# Designing a nanobody against the loops of a thioredoxin family protein

The site on this thioredoxin family protein from Actinomycetes posed a mixed chemical problem. It was almost all loop, with hydrophobic side chains scattered among aspartates and exposed backbone, so a binder had to cover nonpolar surface while satisfying the polar groups it buried. All structures and binding outcomes described here were computed predictions, not measurements.

Target sequence: MRVELLVVPDCVNEDGALRLLRSSLDEVGLGKVSVNVVVIDSQSAAERHRFVGSPTILIDGVDPFAVTDAVPALACRMYPGGQGVPDGRELRHALKRAAAANHG

Starting nanobody: QVQLQESGGGLVQPGGSLRLSCAASGFSISNYSMSWVRQAPGEGREWVSSISPGGKYTYYDDSVKGRFTIARDNVKNTLYLLMDSLKSDDTAVYYCTTIMRLPGQPELTRVWGQGTQVTVSS

The predicted pose of the binder on its target:
Amino acid sequence: MRVELLVVPDCVNEDGALRLLRSSLDEVGLGKVSVNVVVIDSQSAAERHRFVGSPTILIDGVDPFAVTDAVPALACRMYPGGQGVPDGRELRHALKRAAAANHG
Amino acid sequence: QVQLQESGGGLVQPGGSLRLSCAASGFSISNYSMSWVRQAPGEGREWVSSISPGGKYTYYDDSVKGRFTIARDNVKNTLYLLMDSLKSDDTAVYYCTTIMRLPGQPELTRVWGQGTQVTVSS
């Protein structure tokens, strides 16, 4: 399993997202999975990564919080509930789904 | 009812200036990252600029850096794009947009205004 955290430079939510990812990975029994932080500092990088805003979490290259009608952009991102990071229960569910798919 | 309404477009000569406005209703922009996206005839959508909810961080496409300024007025619930040194390549419909979860919908989606036409022609 590959977990990436995509952020713009100086993202105020980077640390909160990292803590959420570490605790979520530990809680689902994936404590050995490392989180790769990728800094998106250009529009071309945003386009290559289909990046809609910071922070974005990719699990095996897939954003479990996909945005419909997305336009790649250097921007801050809001998650459901008015938060700058995703919901922890939804993230743990996405991690469990990805782990199950790897065993098939 | 979430709405975004752009205004301030028009016809200008190269080197001219325009100020676009985007009035929001049905929500407060103070909690949202806001963006300008443009589309020229026969082309895809092109991101132009974004501003963080508090206004502290601004981002620009390389093609507009130094010429365009994004700003917000949370009291008036309005987003702005100040465009200077306009070029023919800036000719497009300009959209104000944000990402949110609409009521009753499980997914995040991009919400669009109707757009305002900017034409730069000699």

Residues are numbered sequentially along each chain, not by an antibody scheme. Of the nanobody's three binding loops, CDR1 and CDR2 met the target around Leu74 to Cys76, while CDR3 ran alongside target Val67 to Val71. Each variant was made from, and compared with, the best design so far, called the parent sequence. All mutations were in the binder.

## Variant 1: valine in place of Tyr59

Tyr59 in CDR2 rested against target Val8, Leu74 and Ala75. With valine there, the nanobody was far less likely to bind, by the model, and the parent sequence stood. No reliable pose emerged, but valine was probably too short to span this hydrophobic patch.

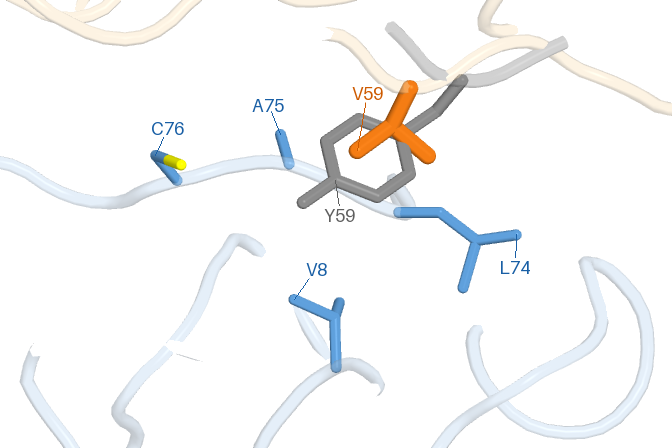
Valine (orange) in place of Tyr59 (gray), with target Val8, Leu74, Ala75 and Cys76 in blue. Only one of the repeated predictions is pictured each time, with dashes for its possible hydrogen bonds; a bond that most other predictions lack is treated as absent in the text.

## Variant 2: threonine in place of both Ser50 and Arg101

Ser50 in CDR2 lay against target Ala75, and Arg101 in CDR3 against target Pro80. The double mutation scored far below the parent sequence and was dropped. The model could not place this variant with confidence, and neither threonine could be singled out as the cause.

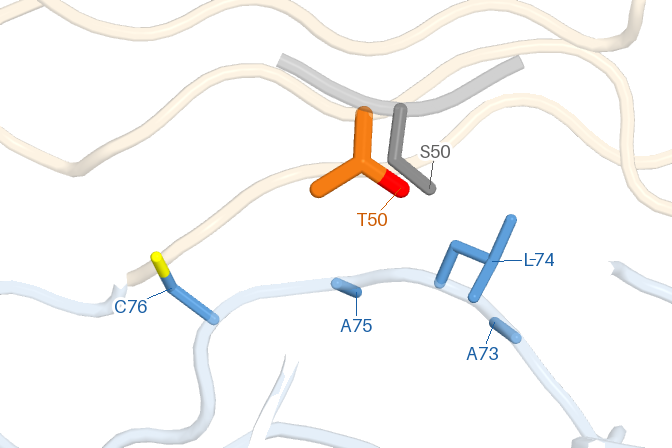
Threonine in place of Ser50, beside target Ala73 to Cys76.

## Variant 3: arginine in place of Glu107

Glu107 in CDR3 contacted target Thr68. Reversing its charge left the variant about level with the parent sequence, which was retained. Arginine only grazed target Ala66 and Thr68, and binder Thr109 lost its hydrogen bond to the latter. Charge here appeared to matter little.

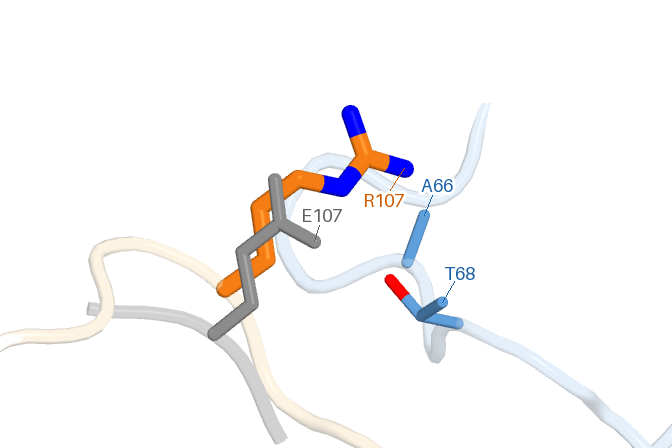
Arginine in place of Glu107, near target Ala66 and Thr68.

## Variant 4: leucine in place of Tyr57, serine in place of Tyr59

In CDR2, Tyr57 covered target Val12, and Tyr59 covered target Val8, Leu74 and Ala75. Replacing both made binding far less likely, by the model, and the pair was discarded. The pose was uncertain. Lost aromatic packing was a plausible cause, though the two effects could not be separated.

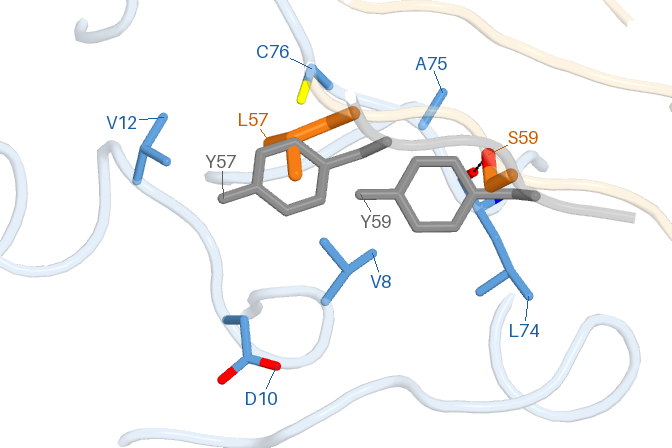
Leucine in place of Tyr57 and serine in place of Tyr59, with target Val8, Val12, Leu74 and Ala75.

## Variant 5: leucine in place of Asn31, phenylalanine in place of Leu108

Asn31 in CDR1 brushed target Met78. Leu108 in CDR3 sat against target Val67 and Pro80, its backbone hydrogen-bonded to target Thr68. This variant scored far above the parent sequence and replaced it.

Phenylalanine kept those contacts and added target Phe65 and Tyr79, whereas Leu31 remained peripheral. The ring's wider reach into an aromatic patch was a likely contributor, but neither mutation was tested alone.

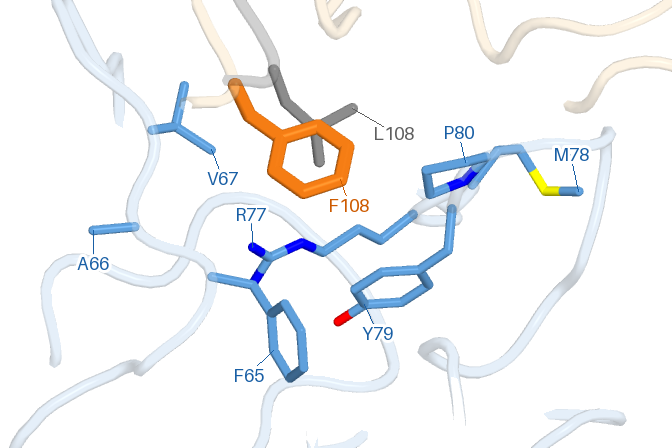
Phenylalanine in place of Leu108, among target Phe65, Val67, Tyr79 and Pro80.

## Variant 6: leucine in place of Pro53

Pro53 in CDR2 leaned on target Met78. By the model, the leucine variant was far less likely to bind, so proline stayed. Leucine met the same methionine, leaving the drop unexplained by contacts. Proline restricts backbone rotation and may have held the loop in a useful shape.

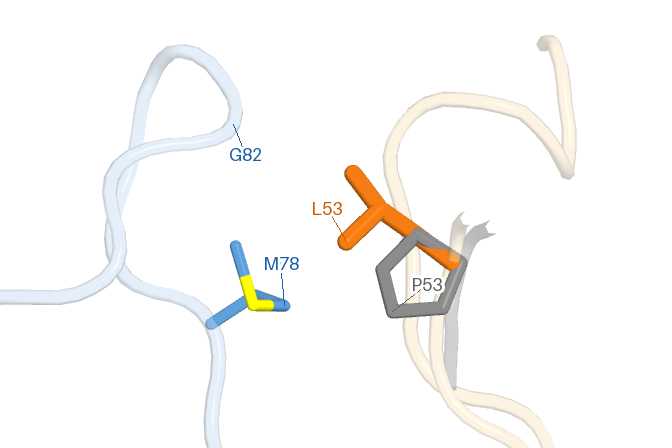
Leucine in place of Pro53, near target Met78 and Gly82.

## Variant 7: isoleucine in place of Tyr59, asparagine in place of Arg110

Tyr59 now touched target Leu74, Ala75 and Cys76. Arg110 in CDR3 paired backbone to backbone with target Thr68 and lay along target Asp69 and Val71. The variant scored far below the parent sequence and was set aside. It had no dependable pose, although both shorter side chains might have covered less of the target.

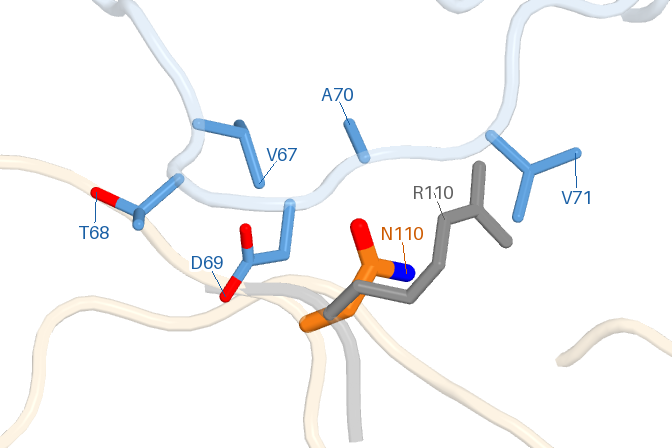
Asparagine in place of Arg110, alongside target Val67 to Val71.

## Variant 8: histidine in place of Leu31, arginine in place of Tyr59

Leu31 scarcely reached target Met78, while Tyr59 lay across target Leu74 to Cys76. Together these mutations made the nanobody less likely to bind, by the model, and neither was kept.

Histidine skimmed target Met78 and Gly82. Arginine contacted target Val8 and Leu74 and hydrogen-bonded to the backbone of target Pro9. Its long side chain may have been only a partial substitute for the ring.

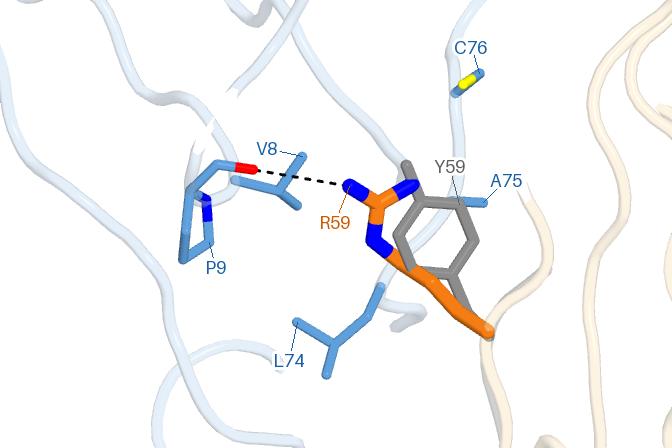
Arginine in place of Tyr59, with target Val8, Pro9 and Leu74.

## Variant 9: arginine in place of Tyr57, lysine in place of Arg101

Tyr57 rested on target Val12. Arg101 touched target Pro80 and, in this parent sequence, formed a salt bridge with target Glu90. The variant scored above its predecessor and became the parent sequence.

Arg57 lay against target Asp10 and hydrogen-bonded to its backbone, while Lys101 kept only a faint contact with target Glu90. A positive hydrogen-bond donor beside an aspartate may have outweighed the lost salt bridge, though the gain belonged to the pair.

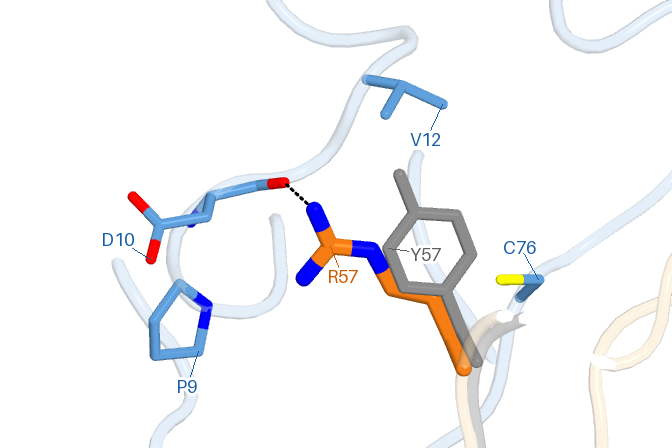
Arginine in place of Tyr57, near target Asp10 and Val12.

## Variant 10: glycine in place of Ser33, asparagine in place of Arg57

Ser33 in CDR1 touched target Cys76, and Arg57 touched target Asp10, each hydrogen-bonding to its partner's backbone. Binding became less likely, by the model, and the parent sequence stood.

Both replacements made only glancing contacts. The two lost hydrogen bonds probably mattered, and shifts elsewhere, including a new bond from binder Tyr59 to the backbone of target Pro9, apparently did not compensate.

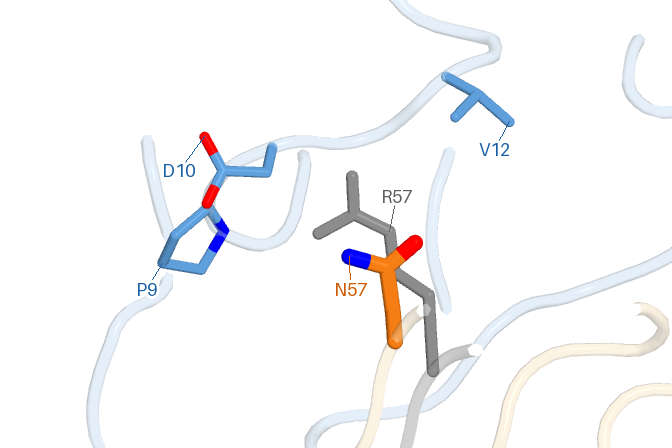
Asparagine in place of Arg57, with target Pro9, Asp10 and Val12.

## Variant 11: glutamine in place of Phe108

Phe108 lay against target Phe65, Val67 and Pro80, with its backbone bonded to target Thr68. Glutamine scored above the parent sequence and was carried forward.

It kept the contact with target Pro80 and the backbone pairing with target Thr68, and added a hydrogen bond to the backbone of target Met78. Binder Lys101 also settled onto that proline. Satisfying an exposed backbone group seemed to be worth more than the hydrophobic packing given up.

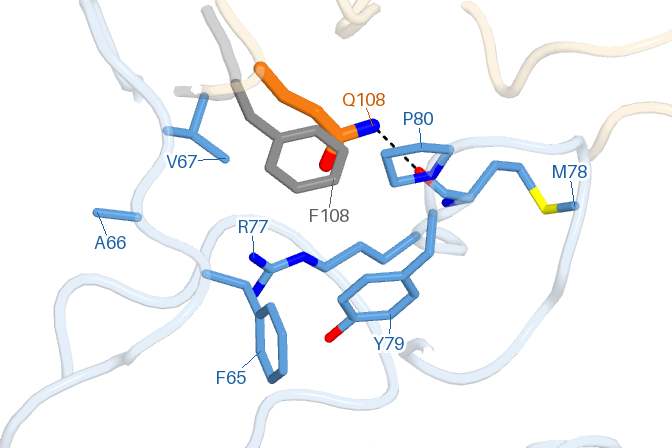
Glutamine in place of Phe108, among target Phe65, Val67, Met78 and Pro80.

## Variant 12: tryptophan in place of Leu31, tyrosine in place of Ser52

Leu31 lightly touched target Met78, and Ser52 in CDR2 sat against target Cys76. This variant was far less likely to bind, by the model, and was dropped.

Both rings kept those contacts, but binder Ser50 lost a hydrogen bond to the backbone of target Leu74, and binder Tyr59 left target Ala75. Added bulk at either position may have displaced CDR2.

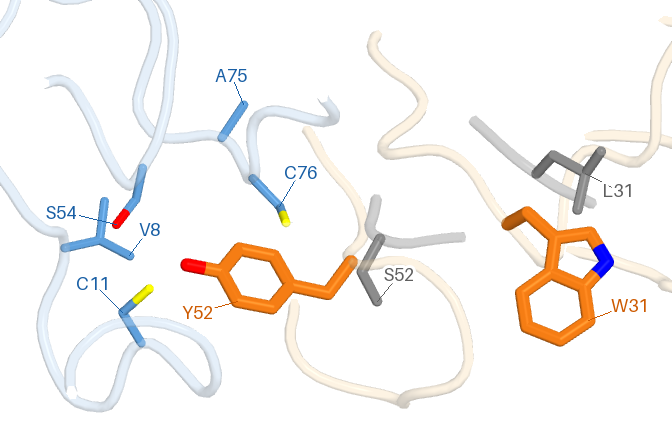
Tyrosine in place of Ser52 and tryptophan in place of Leu31, with target Val8, Cys11, Ala75 and Cys76.

## Variant 13: phenylalanine in place of Ser33, threonine in place of Glu107

Ser33 fitted against target Cys76 and bonded to its backbone, while Glu107 just reached target Ala66 and Thr68. Scoring far below the parent sequence, the variant went no further. No trustworthy pose was found. Phenylalanine could not make serine's hydrogen bond and may have crowded the site, though its effect was not isolated.

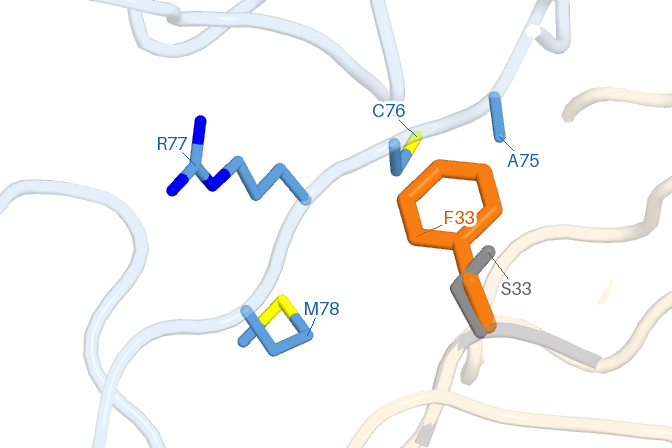
Phenylalanine in place of Ser33, overlaid on the parent sequence's pose, beside target Ala75 to Met78.

## Variant 14: leucine in place of Ser33

Ser33, the hydrogen-bond partner of target Cys76, was next changed alone. By the model, leucine made binding far less likely, and serine was retained.

Leucine still touched the cysteine but made no hydrogen bond. Binder Ser50 also lost its hold on target Leu74 and Ala75, and binder Tyr59 shifted from target Val8 to target Cys76. This suggested a tight space suited to a small polar residue.

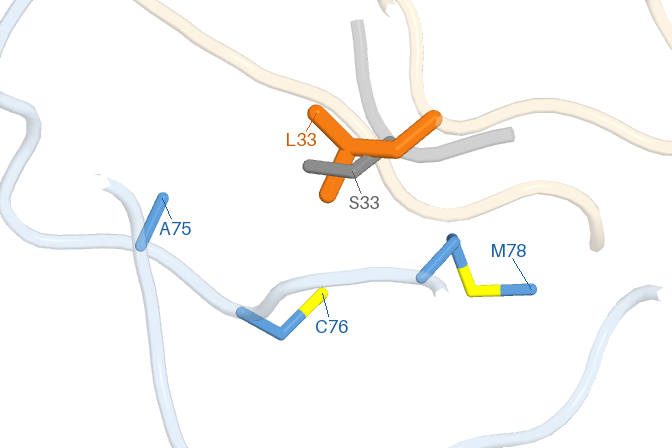
Leucine in place of Ser33, with target Ala75, Cys76 and Met78.

## Variant 15: histidine in place of Thr109

Thr109 in CDR3 contacted target Thr68 and hydrogen-bonded to its backbone. The histidine variant scored below the parent sequence and was not kept. The contact survived but the bond did not, probably because the ring could not put a polar atom where the hydroxyl had been.

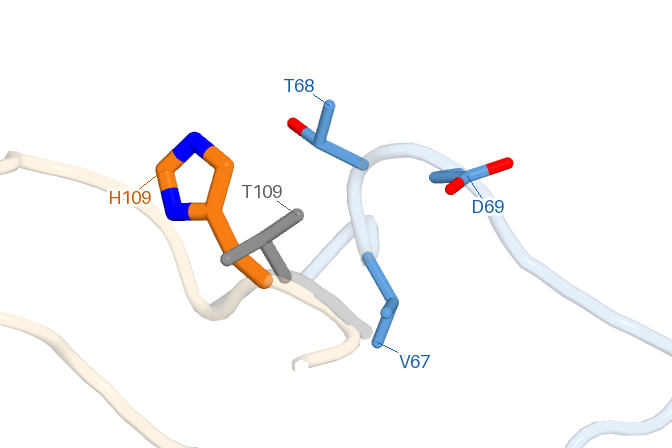
Histidine in place of Thr109, beside target Val67, Thr68 and Asp69.

## Variant 16: threonine in place of Ser50, glycine in place of Lys101

Ser50 bonded to the backbone of target Leu74 and touched target Ala75, while Lys101 lay on target Pro80. The result was less likely to bind, by the model, and was discarded.

Thr50 lost the hydrogen bond, Gly101 hardly reached the proline, and binder Ser33 came away from target Cys76. Crowding by threonine's methyl group or loosening by glycine could each have contributed.

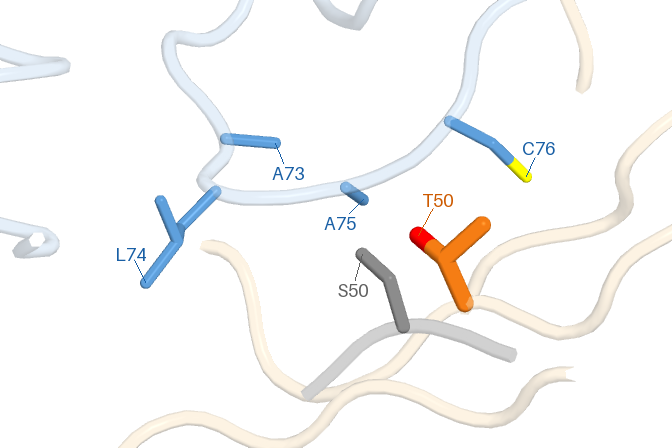
Threonine in place of Ser50, next to target Leu74, Ala75 and Cys76.

## Variant 17: valine in place of Tyr59

In the current parent sequence, Tyr59 spanned target Val8, Leu74 and Ala75. Valine scored far below it, so tyrosine stayed. Of that patch, valine reached only Leu74, and binder Ser50 lost its hydrogen bond to the same target residue. The ring seemed both to cover the patch and to help seat CDR2.

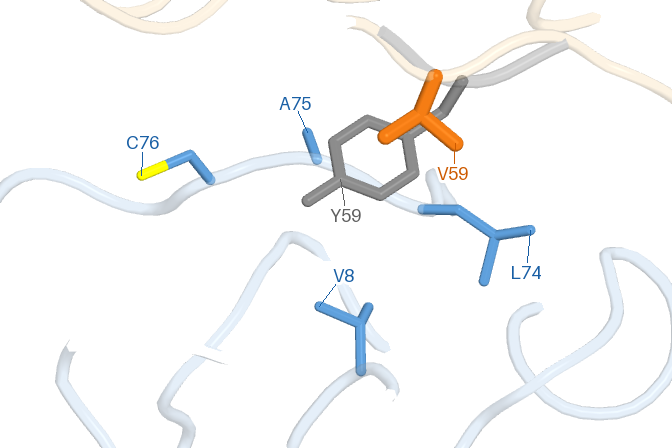
Valine in place of Tyr59, facing target Val8, Leu74 and Ala75.

## Variant 18: lysine in place of Arg57

Arg57 hydrogen-bonded to the backbone of target Asp10. With lysine, the nanobody was about as likely to bind, by the model, and arginine was retained. Lysine merely brushed target Asp10 and Cys76, suggesting that the hydrogen bond was dispensable when the positive charge remained.

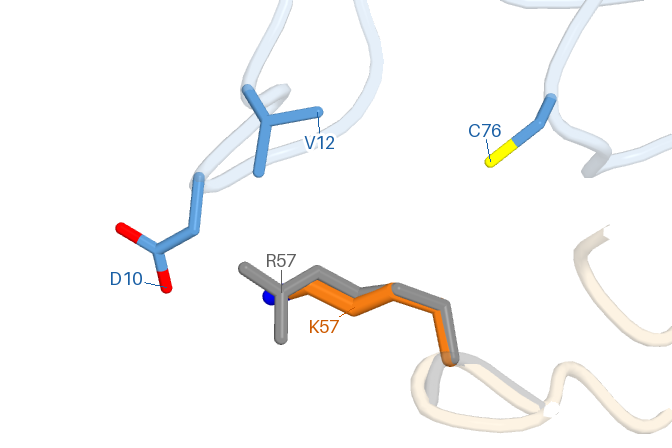
Lysine in place of Arg57, near target Asp10, Val12 and Cys76.

## Variant 19: asparagine in place of Ser52

Ser52 rested against target Cys76. The variant scored roughly level with the parent sequence and was not adopted. Asparagine kept the same contact, so the position appeared to tolerate a slightly larger polar residue without benefiting from it.

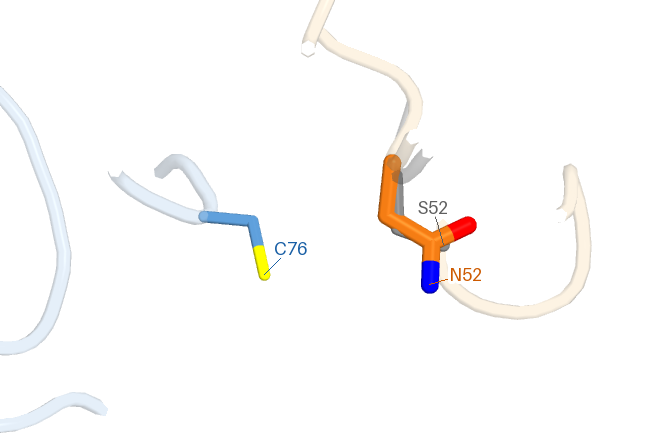
Asparagine in place of Ser52, beside target Cys76.

## The final design and what the target favored

Variant 11 was the best overall, scoring far above the starting nanobody with a confidently predicted interface. It carried leucine in place of Asn31, arginine in place of Tyr57, lysine in place of Arg101 and glutamine in place of Leu108.

Final sequence: QVQLQESGGGLVQPGGSLRLSCAASGFSISLYSMSWVRQAPGEGREWVSSISPGGKRTYYDDSVKGRFTIARDNVKNTLYLLMDSLKSDDTAVYYCTTIMKLPGQPEQTRVWGQGTQVTVSS

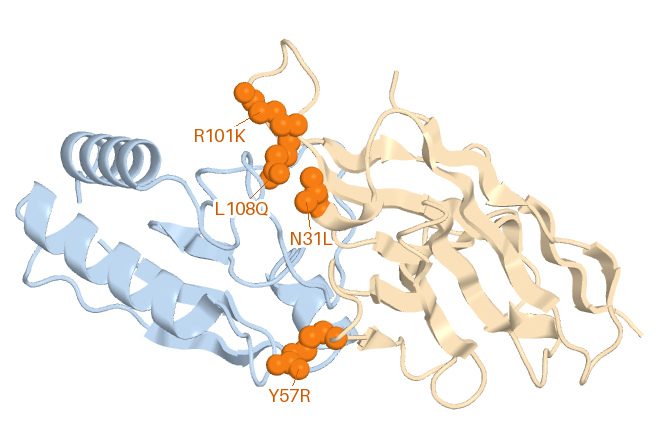
The final complex, with the target pale blue, the binder pale orange and side chains that differ from the start as orange spheres.

The predictions favored hydrogen bonds to the target's exposed backbone. Binder Ser33, Ser50 and Thr109 offered small hydroxyl side chains to target Cys76, Leu74 and Thr68, respectively. At binder position 108, a glutamine reaching the backbone of target Met78 was preferred even to phenylalanine. The model also favored the broad ring of binder Tyr59 over target Val8, Leu74 and Ala75, and proline at binder position 53. Either arginine or lysine suited position 57, and position 107 accepted either charge.

In the binder's framework, Arg45 and Trp112 bonded to target Asp69, and Trp47 covered target Gln43, Ala73 and Leu74. In CDR3, Ile99 met target Val52 and Val67. These four were never varied, so their preferences remained untested. The backbones of binder residues 108 and 110 held target Thr68 in both the starting and final designs.

The predictions argued against short side chains at binder position 59, bulk at 33, leucine at 53 and histidine at 109. Threonine at 50 and tyrosine at 52 were also suspect, though tested only alongside other mutations.